# A minibinder on the strand edge and helix of lachrymatory-factor synthase

The surface covered by the binder has three parts: the exposed edge of a β-strand, a neighbouring helix with glycines and tyrosines along its face, and a proline-rich loop. It belongs to lachrymatory-factor synthase from Aristolochia fimbriata, and the sequence shown may be one domain of that protein.

Target sequence: MATEEKWQGKASAKVPGVSPEKVWAVLEDYGNVHKYLPSLDATALDFGEPGKLGCVRVCSGPPLPGAQDRAFTHEKLVVYDPANRTLSYEVTENNIGFKDFVATHKVVAEEDGSSSIEWSFVTPPMDSPFWSVEKIMGYIGYSVNHMAQTIAKESYEKITEINF

Starting sequence of the 73-residue minibinder: SKKEKLLEQMEYYIKQYLPQLEFLLDGGNDNVTMELDNGDDDDEDAKEEIIDYIIKSMIDVIEYFYSRFKSLQ

In the starting model, binder residues 31 to 37 run alongside the target strand, forming backbone hydrogen bonds with Lys14, Ser12, Lys10 and Gln8. The binder's first and third helices lie against the target helix around Tyr142 and reach the loop from Pro62 to Gly66.

Every structure and binding outcome here comes from prediction, and none from experiment. Each variant carries mutations in the binder and is compared with the baseline, the best design so far. Its mutations are kept only if it ranks better.

## The face of the target helix

With Tyr53→Gln, predicted binding is weaker. In the baseline, this ring on the binder's third helix rests against the target's Lys135, Gly138, Tyr139 and Tyr142, while the variant has no dependable bound arrangement. Glycine leaves a flat opening on a helix, which a broad ring probably covers better than a flexible amide.

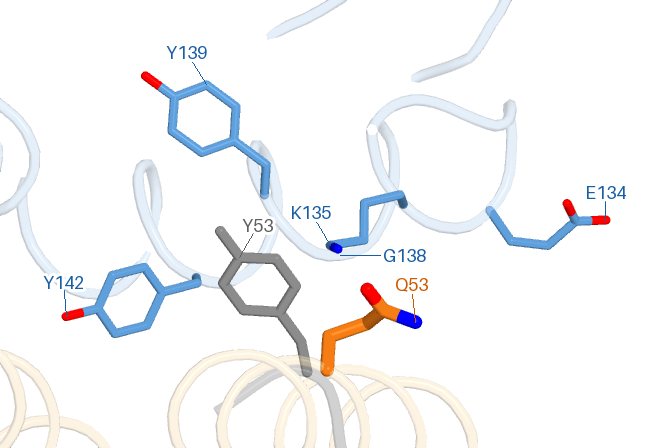
Tyr53→Gln laid onto the baseline pose near Glu134, Lys135, Gly138, Tyr139 and Tyr142, with the old side chain gray, the new one orange and target residues blue. Throughout, dashed lines are the polar contacts of just the one model drawn; a bond that most other predictions lack is treated as absent in the text.

The pair Gln20→Arg and Met34→Ser ranks far worse. Gln20 originally hydrogen-bonds to the target's Asn145 and Tyr142 backbone, and Met34 covers target Met137 and Gly141. The prediction cannot place the variant with confidence. Arginine may fit the polar site poorly, and serine removes nonpolar surface, but their effects cannot be separated.

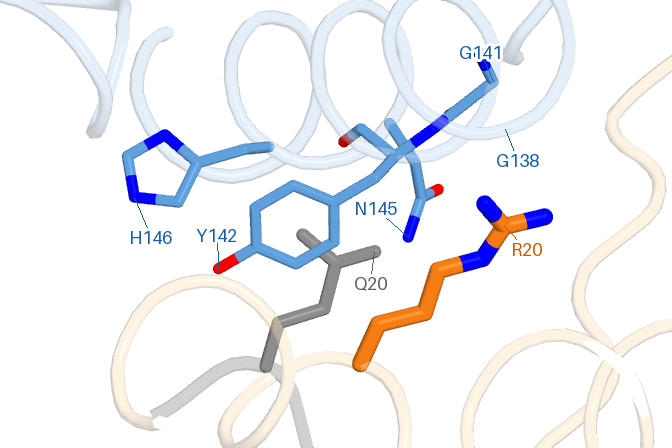
Gln20→Arg beside the target's Gly138, Gly141, Tyr142, Asn145 and His146.

Leu36→Ile leaves the ranking about where it was. Both side chains sit against the target's Met137, so this contact appears to accept either shape of aliphatic residue.

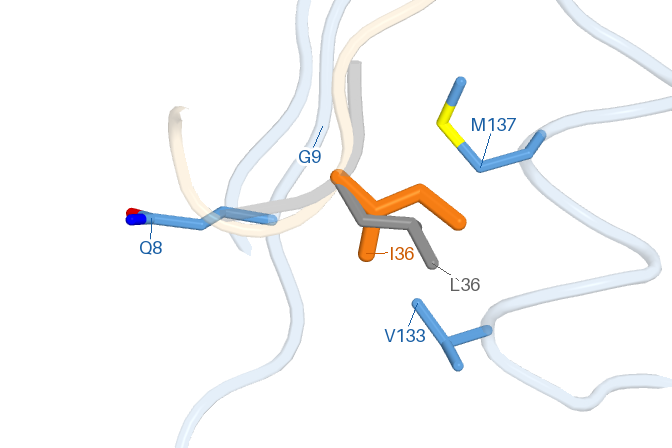
Leu36→Ile with target residues Gln8, Gly9, Val133 and Met137.

A variant combining Gln16→Phe and Ile50→Trp comes out behind in the prediction. Gln16 has a backbone hydrogen bond with the target's Tyr142 in the baseline, and Ile50 touches that same tyrosine and Gly141. With both enlarged, the binder's position becomes uncertain. Crowding is plausible, though either ring could be responsible.

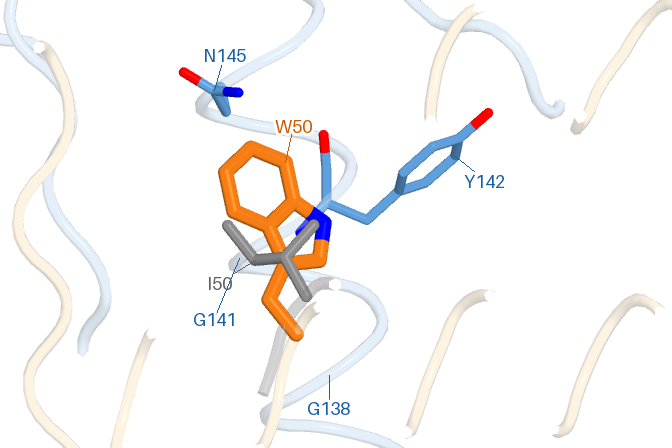
Ile50→Trp laid onto the baseline pose by the target's Gly138, Gly141, Tyr142 and Asn145.

## Along the paired strand

Met34→Tyr makes no appreciable difference to predicted binding. The ring keeps methionine's contacts with target Met137 and Gly141 and also reaches Ala11. The binder shifts, so that its Pro19 meets the target's Tyr142 while its Gln16 and Tyr17 lose their hold there. These gains and losses may simply cancel.

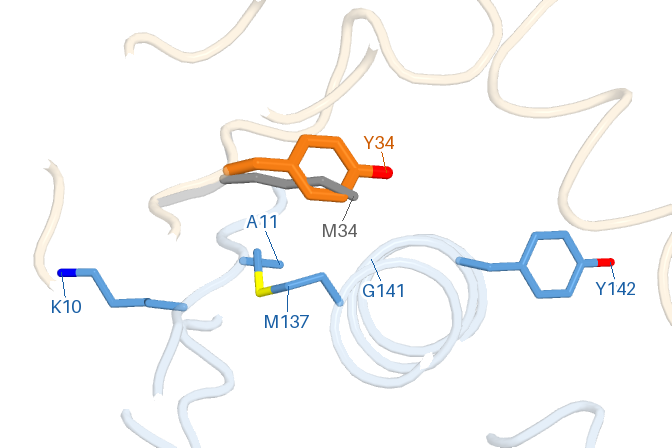
Met34→Tyr among target residues Lys10, Ala11, Met137, Gly141 and Tyr142.

The modelled interaction gets weaker with Glu35→Asp. Glutamate pairs with the target's Lys10 through both its backbone and a salt bridge, whereas the aspartate variant yields no reliable complex. The charge is unchanged, so the cause may be aspartate's shorter reach or its poorer fit to β-strand geometry.

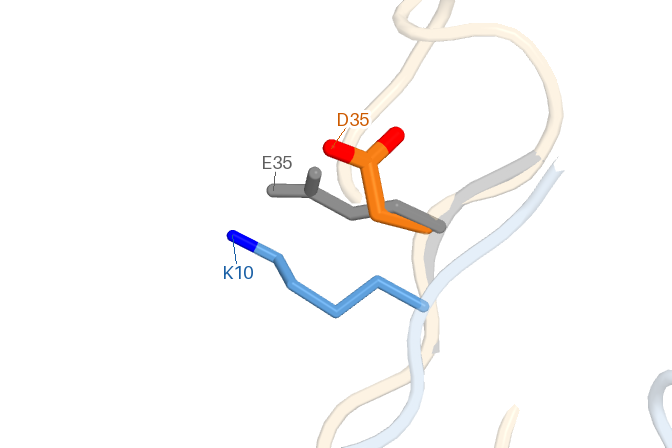
Glu35→Asp next to the target's Lys10.

Together, Phe23→Gln and Glu35→Leu rank level with the baseline. Gln23 replaces a packing contact with the target's Gln149 by a hydrogen bond, and binder Tyr13 loses touch with target Pro63. Leu35 gives up the salt bridge to target Lys10 but preserves the backbone pairing. Unless Gln23 compensates, this suggests that strand geometry matters more than charge at position 35.

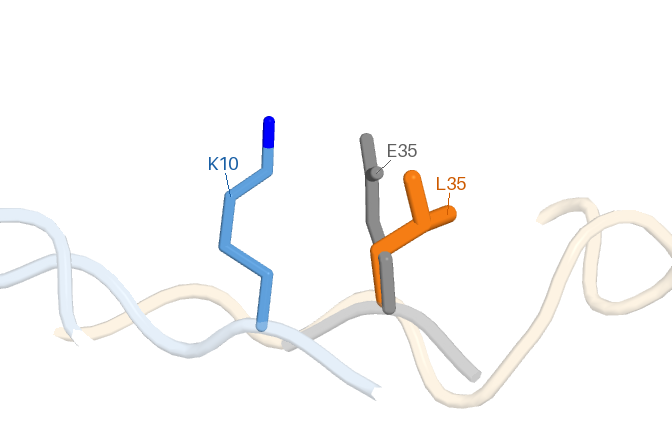
Glu35→Leu alongside target residue Lys10.

Met34→Thr ranks worse. Methionine's contacts with the target's Met137 and Gly141 give way to a complex that cannot be modelled with confidence. Threonine generally suits strands, so its likelier shortcoming is being too short to reach the target helix.

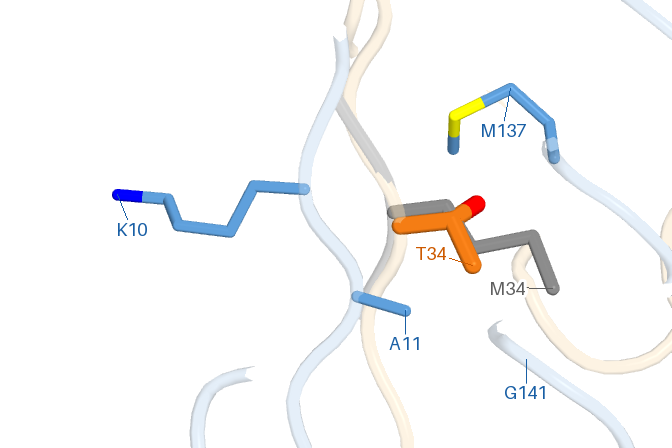
Met34→Thr with the target's Lys10, Ala11, Met137 and Gly141.

## The binder's first and third helices

Predicted binding is much weaker for Ile50→Leu with Tyr64→Lys. In the baseline, Ile50 lies on the target's Gly141 and Tyr142, and Tyr64 covers Gly66 in the target loop. The variant finds no convincing placement. One mutation reshapes a nonpolar contact and the other swaps a flat ring for a charged chain, and either could contribute.

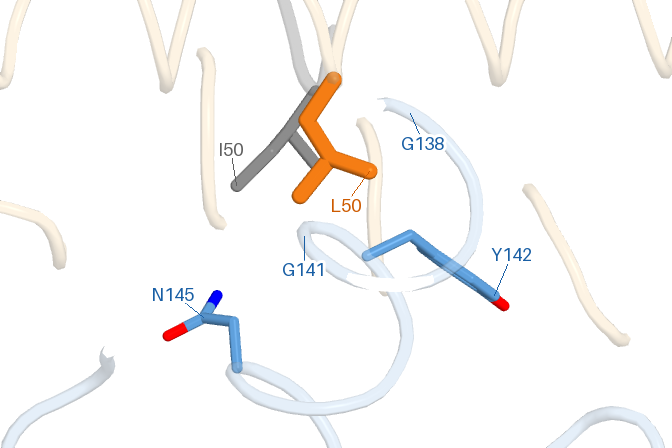
Ile50→Leu laid onto the baseline pose near target Gly138, Gly141, Tyr142 and Asn145.

Leu24→Pro falls far behind in the prediction. Leucine only grazes the target's Asn145, yet with proline the whole docking becomes doubtful. So small a contact hardly explains this. More probably, proline disturbs the binder's first helix, since it lacks a backbone NH and restricts the chain.

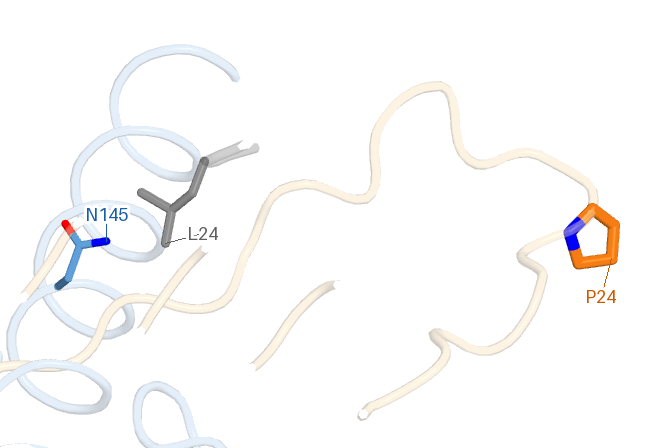
Leu24→Pro laid onto the baseline pose beside the target's Asn145.

When Tyr17→Leu accompanies Tyr53→Arg, the design ranks worse. Both tyrosines originally touch the target's Tyr142, and no trustworthy binding mode emerges without them. Arginine would also bring positive charge near target Lys135. The result agrees with the earlier loss of the Tyr53 ring, although Leu17 may play a part.

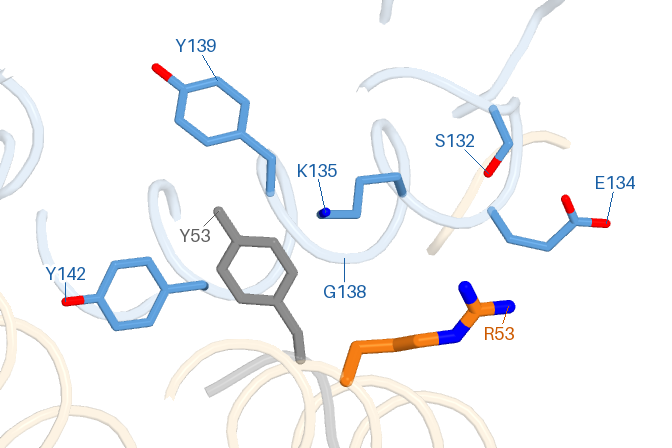
Tyr53→Arg laid onto the baseline pose with target Ser132, Glu134, Lys135, Gly138, Tyr139 and Tyr142.

For Tyr17→Pro, predicted binding is essentially unchanged. Tyrosine leans on the target's Tyr142, whereas proline makes no lasting contact. The binder moves: its Pro19 and Phe23 take up contact with Tyr142, and its Tyr13 leaves target Pro62 and Pro63. Other residues can apparently stand in for Tyr17, and the cost of a helical proline seems to depend on its position.

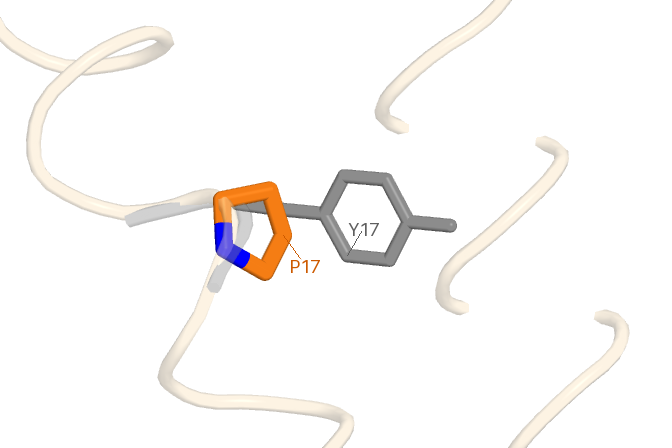
Tyr17→Pro with the old binder laid onto the new pose, and no target residue close enough to be drawn.

## Around the target loop and Lys135

Leu36→Ile combined with Phe65→Lys ranks far better, and both mutations enter the baseline. Ile36 rests on the target's Met137 just as leucine does, and binder position 65 has no persistent target contact before or after. The pose changes, however. Binder Tyr12 now lies against target Pro63 and hydrogen-bonds to its backbone, binder Tyr13 moves from Pro62 and Pro63 to Gly66, and binder Gln16 loses its bond to target Tyr142.

Ile36 alone was neutral, which points to Lys65 or to the combination, but Lys65 is not tested by itself. The mutated residues' own contacts do not explain the gain, which may come from the way the helices settle against the loop.

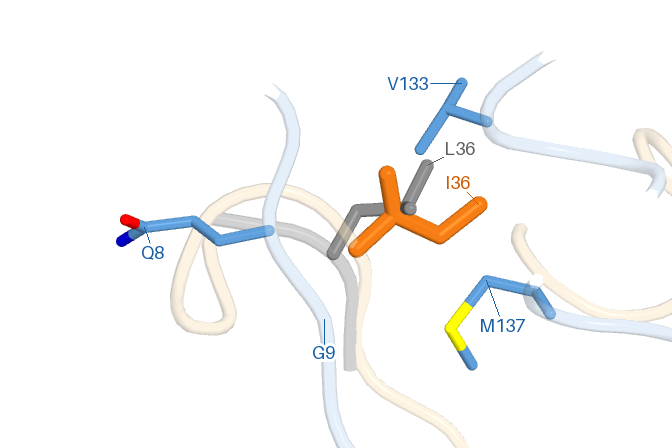
Leu36→Ile near the target's Gln8, Gly9, Val133 and Met137.

Against this new baseline, Tyr13→Asn comes out behind in the prediction. The tyrosine now spans the target's Pro65 and Gly66 and hydrogen-bonds to Lys135. Asparagine keeps contact with Pro65 and bonds to the Gly66 backbone, but loses Lys135. It is probably too short to bridge the loop and the helix.

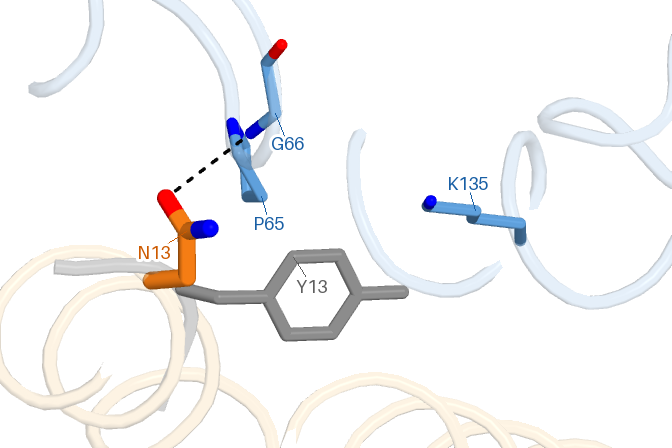
Tyr13→Asn with target residues Pro65, Gly66 and Lys135.

Ser57→Asp makes the modelled interaction stronger and is carried forward. Serine on the binder's third helix offers the target's Lys135 a hydrogen bond, while aspartate sits against that lysine and forms a salt bridge. Replacing a neutral partner with an oppositely charged one is the likely source of the gain.

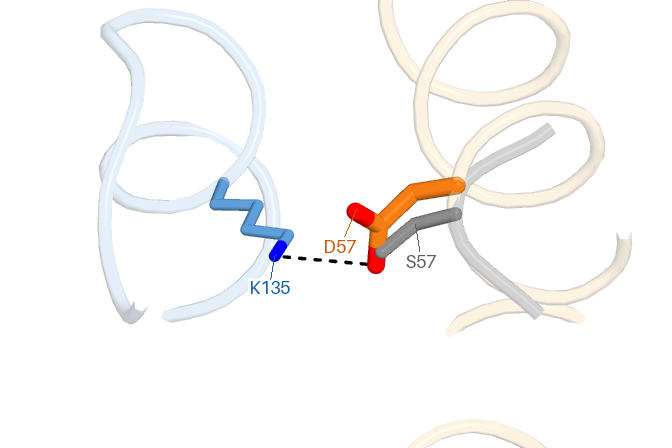
Ser57→Asp beside the target's Lys135.

On the baseline containing Asp57, Tyr13→Asn with Asp37→Lys ranks far worse. Asn13 bonds to the target's Gly66 backbone but lacks tyrosine's contacts with Pro65 and Lys135. Binder Tyr12 also loses Pro65, and binder Tyr17 loses Lys135. Lys37 keeps the backbone pairing with target Gln8 and adds some packing there. The visible damage is therefore around the loop and Lys135, though the charge reversal at 37 may contribute.

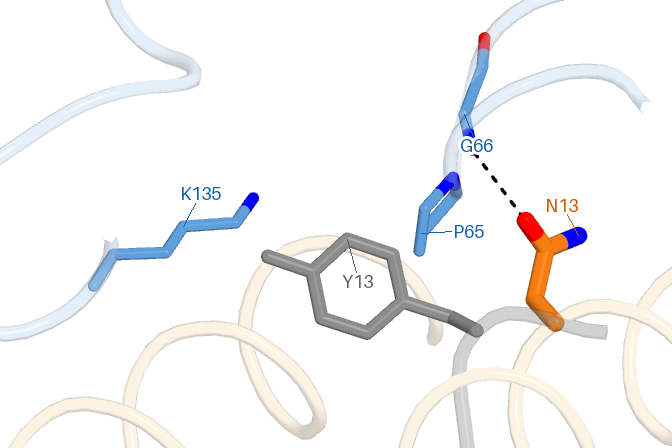
Tyr13→Asn near the target's Pro65, Gly66 and Lys135.

## Between the target helix and strand

Pro19→Ala together with Tyr53→Arg gives much weaker predicted binding. In the current baseline, Pro19 touches the target's Tyr142, and Tyr53 lies over Ser132, Glu134 and Lys135. The variant's placement is unresolved. Having target Glu134 nearby is evidently not enough for this arginine variant, but the loss cannot be divided between the two mutations.

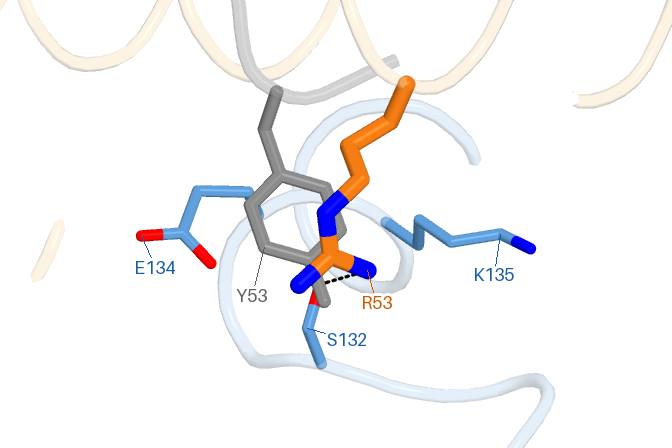
Tyr53→Arg by target residues Ser132, Glu134 and Lys135.

With Met34→Phe, the design ranks worse. Phenylalanine touches the target's Met137 and Gly141 just as methionine does, so the contacts give no clear reason. Tyrosine was tolerated here on the starting design, with a shift in pose. A rigid ring may be harder to accommodate in the present arrangement.

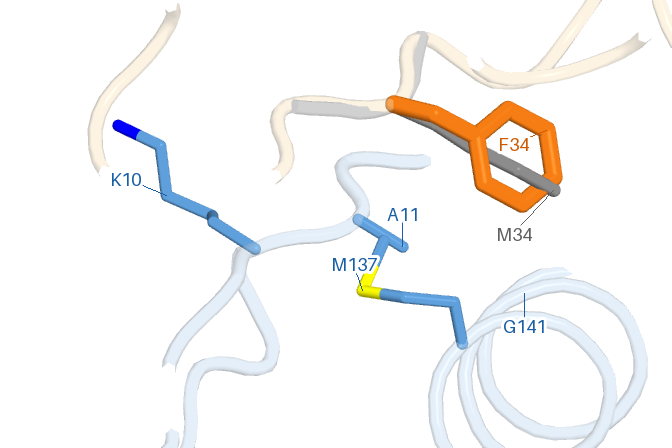
Met34→Phe among the target's Lys10, Ala11, Met137 and Gly141.

## The interface as a whole

The best design overall carries Leu36→Ile, Ser57→Asp and Phe65→Lys. It ranks far better than the start, and its interface is predicted with confidence.

Final sequence: SKKEKLLEQMEYYIKQYLPQLEFLLDGGNDNVTMEIDNGDDDDEDAKEEIIDYIIKDMIDVIEYKYSRFKSLQ

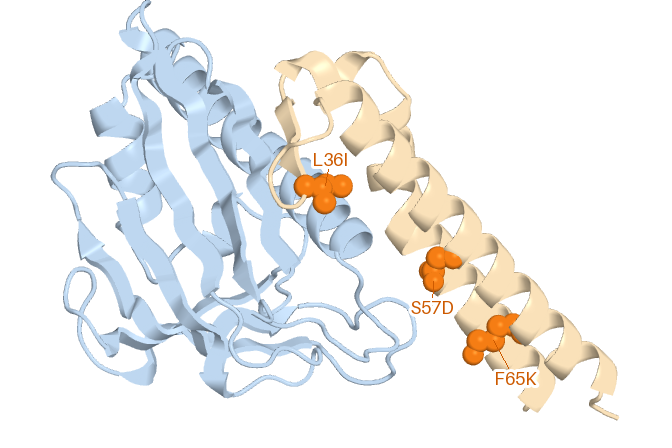
The whole final complex, with the target pale blue, the binder pale orange and the side chains that differ from the start shown as orange spheres.

Along the target's strand edge, the predictions favor a binder strand that pairs its backbone through positions 31, 33, 35 and 37. Glutamate serves at 35, and leucine is tolerated in the pair tested, while aspartate is best avoided. Facing target Met137, they favor a long, flexible nonpolar side chain such as methionine at 34 and an aliphatic one at 36. Short polar residues at 34 fare poorly, and rings bring no gain.

Around target Lys135, the predictions favor tyrosine at binder positions 13 and 53 and a negative charge at 57. Binder Tyr12 and Tyr13 hold the target loop, while binder Pro19, Gln20 and Phe23 cover target Tyr142, and Ile50 lies against Glu134 and Met137. Lys65, paired with Ile36, belongs to the favored pose despite making no steady target contact. The predictions argue against asparagine at 13, against giving up the ring at 53, and against proline at 24, where it probably disrupts the supporting helix.